The target is a restriction endonuclease from unclassified Eubacteriales, or possibly one domain of it.

Target sequence: MDGREFERFCAMLLQKNGFTKVQLTQASGDQGVDILAEKGGVQYAIQCKCYSSDLGNTPVQEVNAGRMIYGRHVGVVMTNRYFTRGAKEAAAQTNVLLWDRDTMKDFMRNI

Starting nanobody (VHH), numbered sequentially along the chain: QVQLVESGGGLVQAGGSLRLSCAASGSISVLSRMGWYRQAPGKQRELVAAIAYLDFTKYADSVKGRFTISRDNAKNTVYLQMNSLKPGDTAVYYCNLKVIGAEGDIDYWGQGTQVTVSS

Structure prediction before any mutation:
Amino acid sequence: MDGREFERFCAMLLQKNGFTKVQLTQASGDQGVDILAEKGGVQYAIQCKCYSSDLGNTPVQEVNAGRMIYGRHVGVVMTNRYFTRGAKEAAAQTNVLLWDRDTMKDFMRNI
Amino acid sequence: QVQLVESGGGLVQAGGSLRLSCAASGSISVLSRMGWYRQAPGKQRELVAAIAYLDFTKYADSVKGRFTISRDNAKNTVYLQMNSLKPGDTAVYYCNLKVIGAEGDIDYWGQGTQVTVSS
């Protein structure tokens, strides 16, 4: 699975769902952030993960740190998989949203 | 330029099965969706099934559980397995490739293949 392909796909989904100023960061991910975007005055820093297993709390911690470096209101971990209980607990304590495969499926309705 | 070549249509009795194939020529972007639409006489063309990047799929309610869409990325080919066919599935089935873009989508269509389900 090519992580850059997944990031481009995610960026396209955001554009089709009313997000603006959608920008991919450098190819290797910069400060745990792959995409910058805005919607309704809210500024997002998004980490994209395309793996074969469910995601734990590490991506949540990474994007929260990265969103602060980028000066963004909200961090997001966006994945084609699902999140563990630990990831959900970590996100609940931070300004990080978790967009799992079901969320991506909802975004696909506009395609 | 992309061309779509459909095959697998035909006449089948109710309860039977058919498998449609659609081969796409040229390079297919990850920012694309392939699938099938169908059009019966006097009806509008309707989406039957679609498959996108990472095997995200969509089905019409009328075919859910009976039809399965799949893809062979090495061959740039999508398949529609149609089981438990009903006379109401009779239609021309069109392969579709939708190239998704921020400034608008581009749709490519096949020539259509007839599926006829007799009672």

All structures were generated by a model, and the effects on binding were predicted from those interfaces rather than measured.

Trial 1 introduced Arg33→Trp/Gly101→Asp/Asp105→Tyr into the starting nanobody. In CDR1, Arg33 had hydrogen-bonded to the backbone of target Ile111. In CDR3, the Gly101 backbone had hydrogen-bonded to target Lys16, with which Asp105 also formed a salt bridge. The variant came out far behind in the prediction and could not be placed reliably on the target. Disturbing these polar links together may have cost it its anchoring, though no single mutation could be blamed.

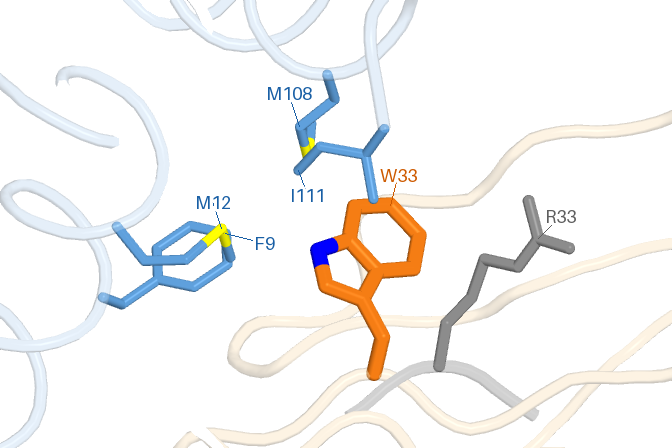
Arg33→Trp beside target Phe9, Met12, Met108 and Ile111, with the old side chain in gray, the new one in orange and target residues in blue. Each close-up shows one of several predicted models, with close polar atoms joined by dashes; a bond that most other predictions lack is treated as absent in the text.

Trial 2 tested Val30→Thr/Leu54→Ala. Val30 in CDR1 had grazed target Glu5, Arg8 and Phe9, while Leu54 in CDR2 had rested against target Phe6, Cys50 and Asn80, with its backbone hydrogen-bonded to target Arg101. This was a much poorer predicted binder, with no dependable binding mode. Alanine gives up most of leucine's reach and threonine makes valine's surface more polar, so either could have weakened the fit.

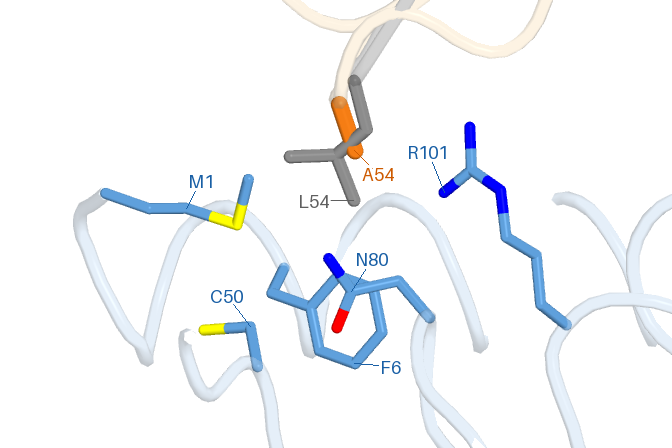
Leu54→Ala near target Phe6, Cys50, Asn80 and Arg101.

In trial 3, the mutations were Leu31→Val/Ala102→Ser. Leu31 in CDR1 had lain against target Phe9 and Met12, and Ala102 in CDR3 had just reached target Gln15. The pair was expected to hurt binding. Val31 only skimmed target Arg8, Phe9 and Met12, and Ser102 stayed marginal, although binder Tyr53 gained contact with target Met1. Valine was probably too short to cover the hydrophobic patch as leucine had.

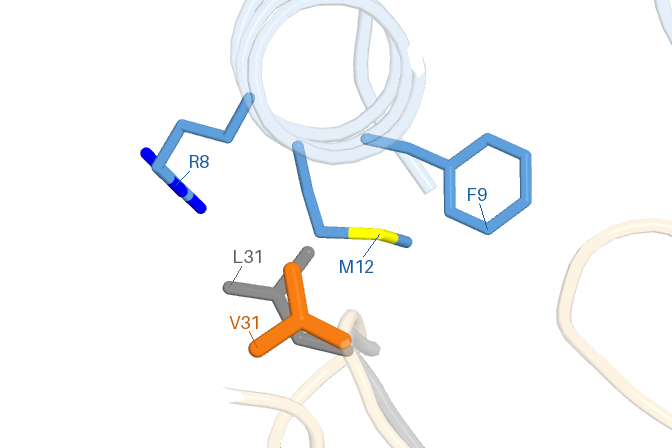
Leu31→Val with target Arg8, Phe9 and Met12.

Trial 4 changed neighboring CDR2 residues with Asp55→Met/Phe56→Gly. Asp55 had made only light contact with target Arg101, whereas Phe56 had sat among target Phe9, Arg101, Met104, Lys105 and Met108. The combination was computed to be highly unfavorable, and the modelled complex was uncertain. Removing the ring with nothing in its place was the likelier cause, since glycine leaves that surface bare and makes the loop more flexible.

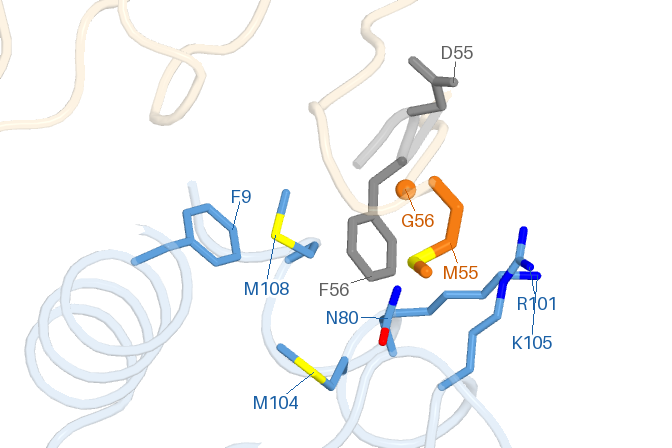
Phe56→Gly and Asp55→Met amid target Phe9, Arg101, Met104, Lys105 and Met108.

Trial 5 combined Leu31→Phe/Asp55→Asn/Phe56→Glu, replacing the leucine on target Phe9 and Met12, the aspartate near target Arg101, and the ring beside target Met104 and Met108. Predicted binding was about level with the running best, so the mutations were not kept. The nanobody shifted on the target. Phe31 now met target Met1, Glu5, Phe6 and Phe9, and Asn55 had no stable partner. Glu56 lay against target Lys105 and Met108 and formed a salt bridge with target Arg109, while binder Tyr53 and Leu54 exchanged some of their partners. The new ring and charge pair may have offset the loss of Phe56 in this different arrangement.

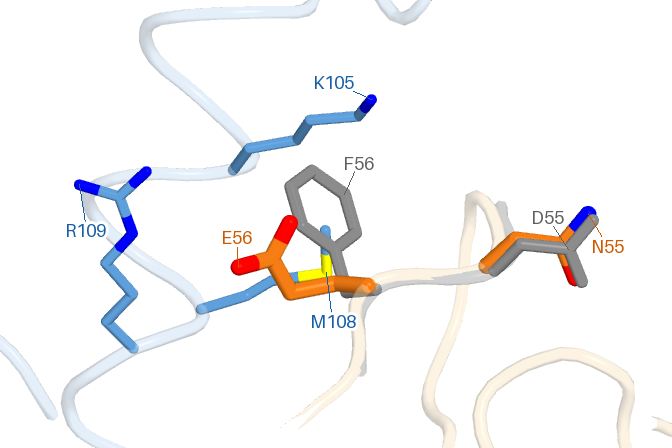
Phe56→Glu and Asp55→Asn with target Lys105, Met108 and Arg109, the old binder overlaid on the new pose.

Trial 6 made the single mutation Ala102→Gly, at the residue that had brushed target Gln15. The prediction was essentially unchanged, and alanine stayed. Gly102 made only glancing contact with target Met12, Gln15 and Lys16, suggesting that the methyl group had contributed little.

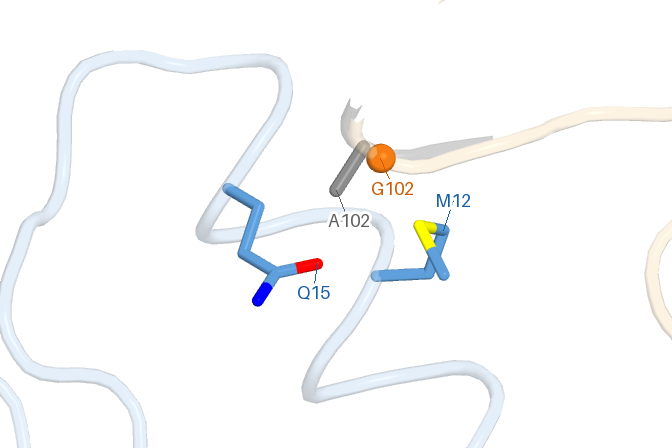
Ala102→Gly next to target Met12 and Gln15.

Trial 7 tried Thr57→Lys in CDR2, where threonine had been at the fringe of target Lys105. It was expected neither to help nor to hurt, and was set aside. Lys57 remained just as peripheral, apparently finding no partner for its charge.

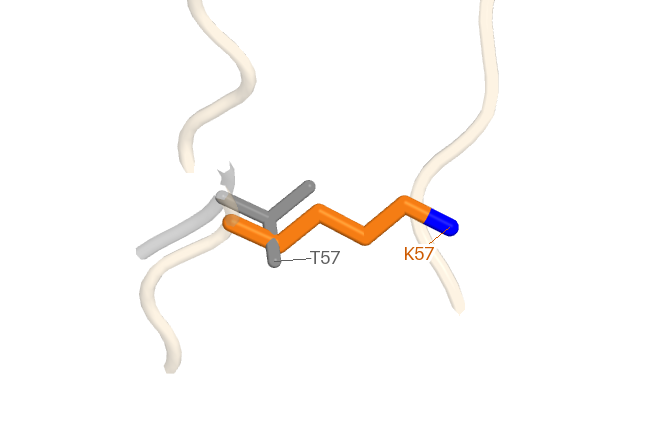
Thr57→Lys, with no target residue close enough to be drawn.

Trial 8 paired Phe56→Tyr/Ile100→Lys. Phe56 had occupied the surface between target Phe9, Arg101, Met104, Lys105 and Met108, and Ile100 in CDR3 had leaned on target Met12 and Ile111. The result was a poorer predicted binder whose position on the target was doubtful. Both mutations put polar groups on largely nonpolar contacts, and either might have been responsible.

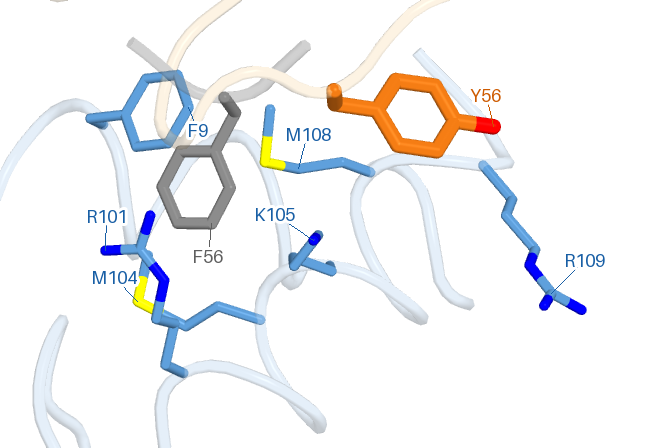
Phe56→Tyr with target Phe9, Arg101, Met104, Lys105, Met108 and Arg109.

Trial 9 placed isoleucine in each CDR with Leu31→Ile/Ala52→Ile/Ala102→Ile. Leu31 had covered target Phe9 and Met12, while Ala52 and Ala102 had only grazed target Met108 and Gln15, respectively. The variant came out ahead in the prediction and became the running best. Ile31 kept contact with target Met12, Ile52 reached target Phe9, Met108 and Ile111, and Ile102 settled against target Gln15. Binder Tyr53 gained a hydrogen bond to target Glu5, and binder Lys58 gained one to the backbone of target Met108. Binder Arg33 lost its bond to target Ile111, and binder Phe56 lost touch with target Phe9. Filling the space left by the alanines plausibly outweighed those losses, although the mutations were not separated.

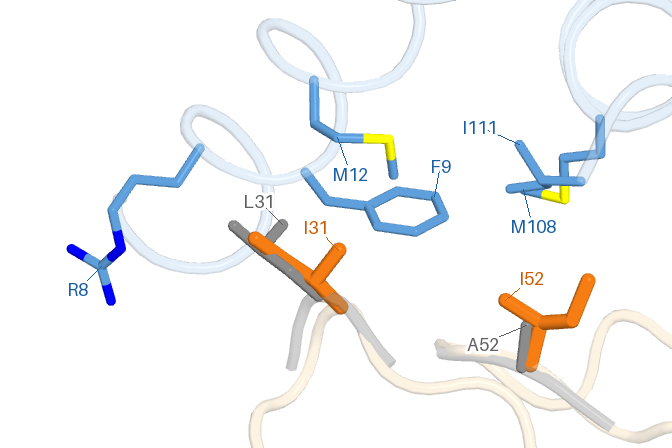
Leu31→Ile and Ala52→Ile against target Arg8, Phe9, Met12, Met108 and Ile111.

Trial 10 removed a hydroxyl from CDR2 with Tyr53→Phe. The tyrosine had lain across target Glu5, Phe6 and Phe9, hydrogen-bonding to Glu5 and to the Phe6 backbone. The mutation was computed to be favorable and was carried forward. Phe53 stayed on both target phenylalanines. Nearby in the binder, Asp55 formed a salt bridge with target Arg101 and Phe56 reached target Asn80, while Leu54 lost its hold on target Phe6, Cys50 and Arg101. The hydroxyl's bonds may not have repaid the cost of taking it out of water, or its removal may have let the loop settle better.

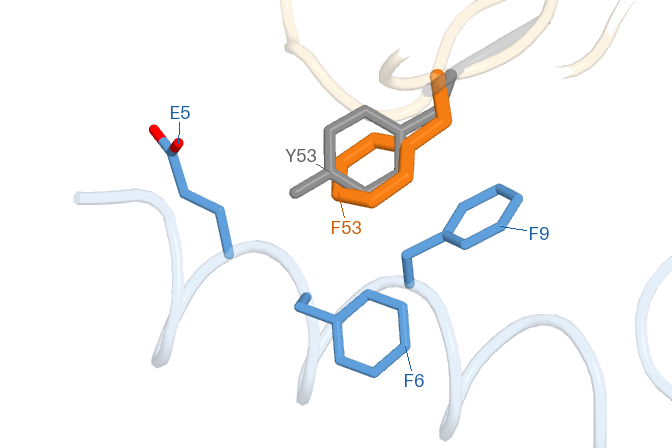
Tyr53→Phe beside target Glu5, Phe6 and Phe9.

Trial 11 applied Ile52→Val/Phe56→Pro/Ile100→Leu to the new running best. Ile52 had contacted target Phe9, Met108 and Ile111, and Ile100 target Met12 and Ile111. Phe56 had been surrounded by target Asn80, Arg101, Met104, Lys105 and Met108. The prediction put this variant far behind, with no trustworthy placement. Valine and proline both reduced hydrophobic bulk, and proline may also have distorted CDR2.

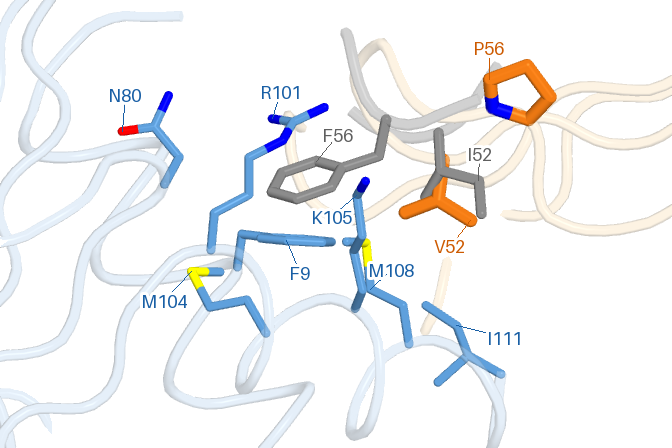
Ile52→Val and Phe56→Pro near target Phe9, Met104, Met108 and Ile111.

Trial 12 examined Phe56→Tyr alone, at the ring enclosed by target Asn80, Arg101, Met104, Lys105 and Met108. It was expected to hurt badly, and no reliable complex emerged. Because only a hydroxyl had been added, the site probably lacked room or a suitable partner for it. This mutation could also have accounted for the loss in trial 8.

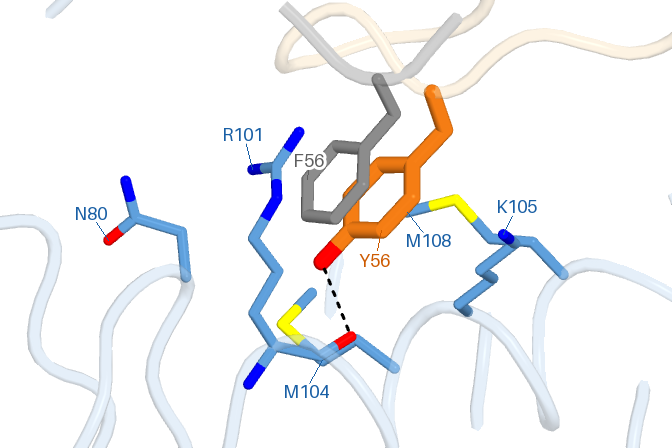
Phe56→Tyr among target Asn80, Arg101, Met104, Lys105 and Met108.

Trial 13 brought in Val30→Ile/Arg33→Lys/Leu54→Arg. By then Val30 rested on target Glu5, Arg33 scarcely reached target Ile111, and Leu54 only brushed target Cys50 and Asn80. This was a better predicted binder, and it took over as the running best. Ile30 remained on target Glu5. Lys33 lay against target Ile111 and restored the hydrogen bond to its backbone, and Arg54 met target Met1 and formed a salt bridge with target Glu5. Binder Phe56 also regained target Phe9. Turning loose contacts into polar links likely helped, though the credit could not be divided.

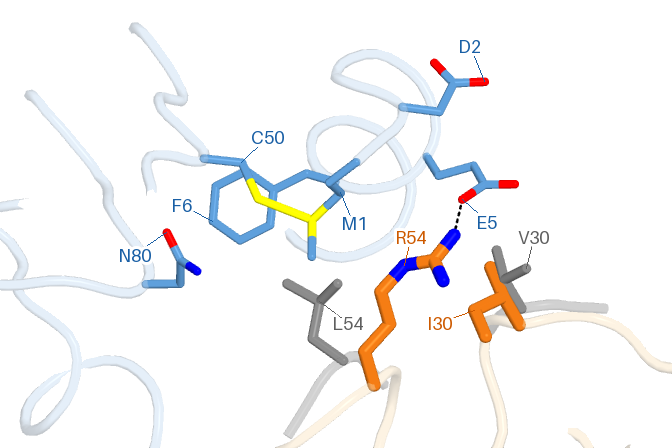
Leu54→Arg and Val30→Ile with target Met1, Glu5, Phe6, Cys50 and Asn80.

Trial 14 consisted of Ile52→Tyr/Asp55→Lys/Ile100→Tyr. Ile52 had sat on target Phe9, Met108 and Ile111, and Ile100 on target Met12 and Ile111. Asp55 had held target Arg101 through a salt bridge and a backbone hydrogen bond. The set was computed to be strongly unfavorable and gave no convincing binding mode. The tyrosines may have crowded spaces that suited isoleucine, and lysine would have faced a like charge on target Arg101.

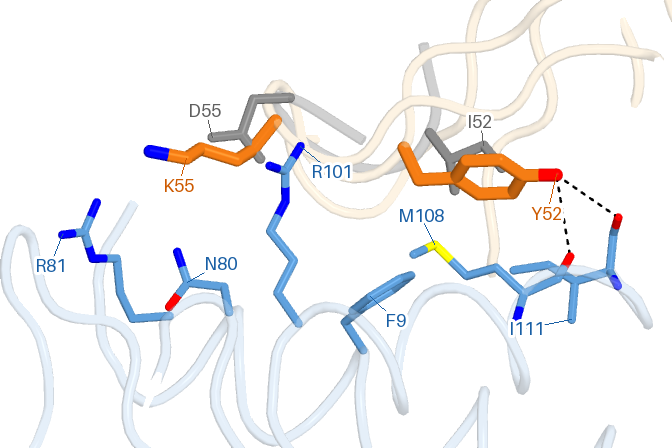
Ile52→Tyr and Asp55→Lys near target Phe9, Arg101, Met108 and Ile111.

Trial 15 tested Arg54→Phe/Phe56→Tyr/Ile100→Leu. Arg54 had engaged target Met1 and Glu5, Phe56 had spanned the site from target Phe9 and Asn80 to Met108, and Ile100 had bridged target Met12 and Ile111. The design fell far behind in the prediction. Phe54 found no lasting contact. Tyr56 kept target Arg101, Lys105 and Met108 but lost Phe9, Asn80 and Met104. Leu100 retained only target Ile111, and binder Phe53 left target Glu5. Every mutated site lost contacts, but trial 12 suggested that the tyrosine alone could have been enough.

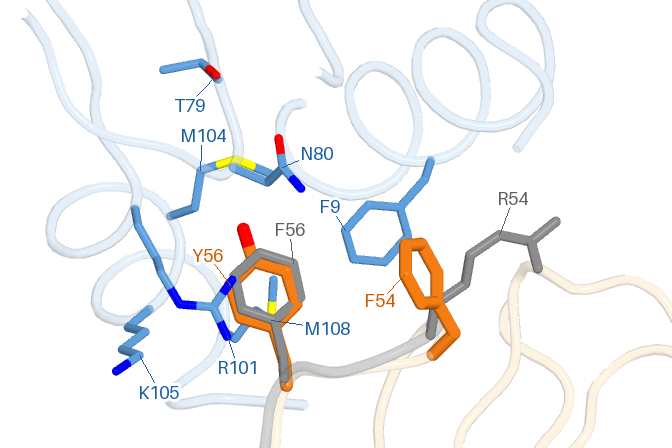
Phe56→Tyr and Arg54→Phe with target Phe9, Asn80, Arg101, Met104 and Met108.

Trial 16 made the mutations Asp55→Ile/Thr57→Glu. Asp55 had been paired with target Arg101 by charge and through its backbone, while Thr57 had no consistent partner. The pair was expected to help and was kept. Ile55 preserved the backbone bond and added contacts with target Met1 and Asn80, while Glu57 took over the salt bridge to target Arg101. Binder Ile30 also reached target Met1, though binder Arg54 lost its salt bridge to target Glu5. Moving the negative charge along the loop seemed to free position 55 for packing, but neither mutation was tried alone.

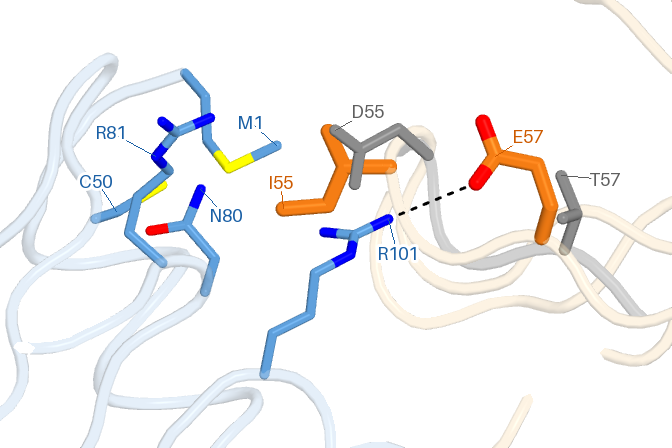
Asp55→Ile and Thr57→Glu beside target Met1, Asn80 and Arg101.

The trial 16 design was the overall best, a far better predicted binder than the start, with a confidently modelled interface. It carried Val30→Ile/Leu31→Ile/Arg33→Lys/Ala52→Ile/Tyr53→Phe/Leu54→Arg/Asp55→Ile/Thr57→Glu/Ala102→Ile.

Final sequence: QVQLVESGGGLVQAGGSLRLSCAASGSISIISKMGWYRQAPGKQRELVAAIIFRIFEKYADSVKGRFTISRDNAKNTVYLQMNSLKPGDTAVYYCNLKVIGIEGDIDYWGQGTQVTVSS

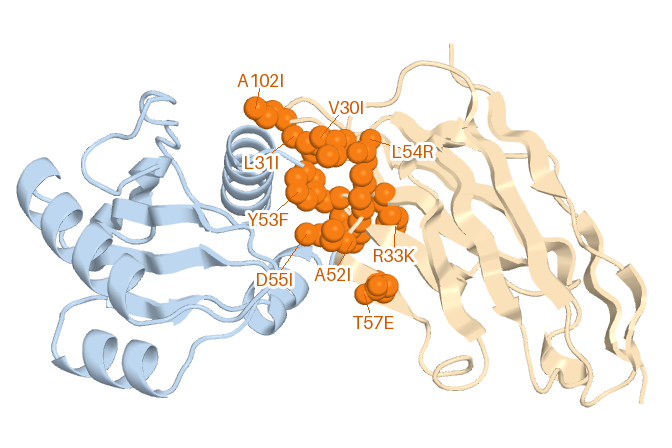
The whole final complex, with the target in pale blue, the binder in pale orange and side chains that differ from the start as orange spheres.

Overall, the predictions favored hydrophobic coverage of the helical surface formed by target Phe6, Phe9, Met12, Met104 and Met108, along with Met1 and Ile111 at the ends of the chain. The clearest preferences were for phenylalanine over tyrosine at binder positions 53 and 56, each tested alone. Isoleucine suited binder positions 30, 31, 52, 55, 100 and 102, though that evidence came from combined mutations.

Around this core, the predictions favored an acidic partner for target Arg101, supplied by binder Glu57, and a backbone bond to the same arginine from position 55. Binder Lys33 and Lys58 bonded to the backbone at the target's C-terminal end, and binder Gly101 and Asp105 held target Lys16. Arg54 was retained, but its salt bridge did not persist.

The clearest thing to avoid was tyrosine at binder position 56. Glycine or proline there, shorter side chains at 31, 52 or 54, tyrosine at 52, lysine at 55 and replacements of Ile100 also appeared only in poorer predicted binders, always alongside other mutations.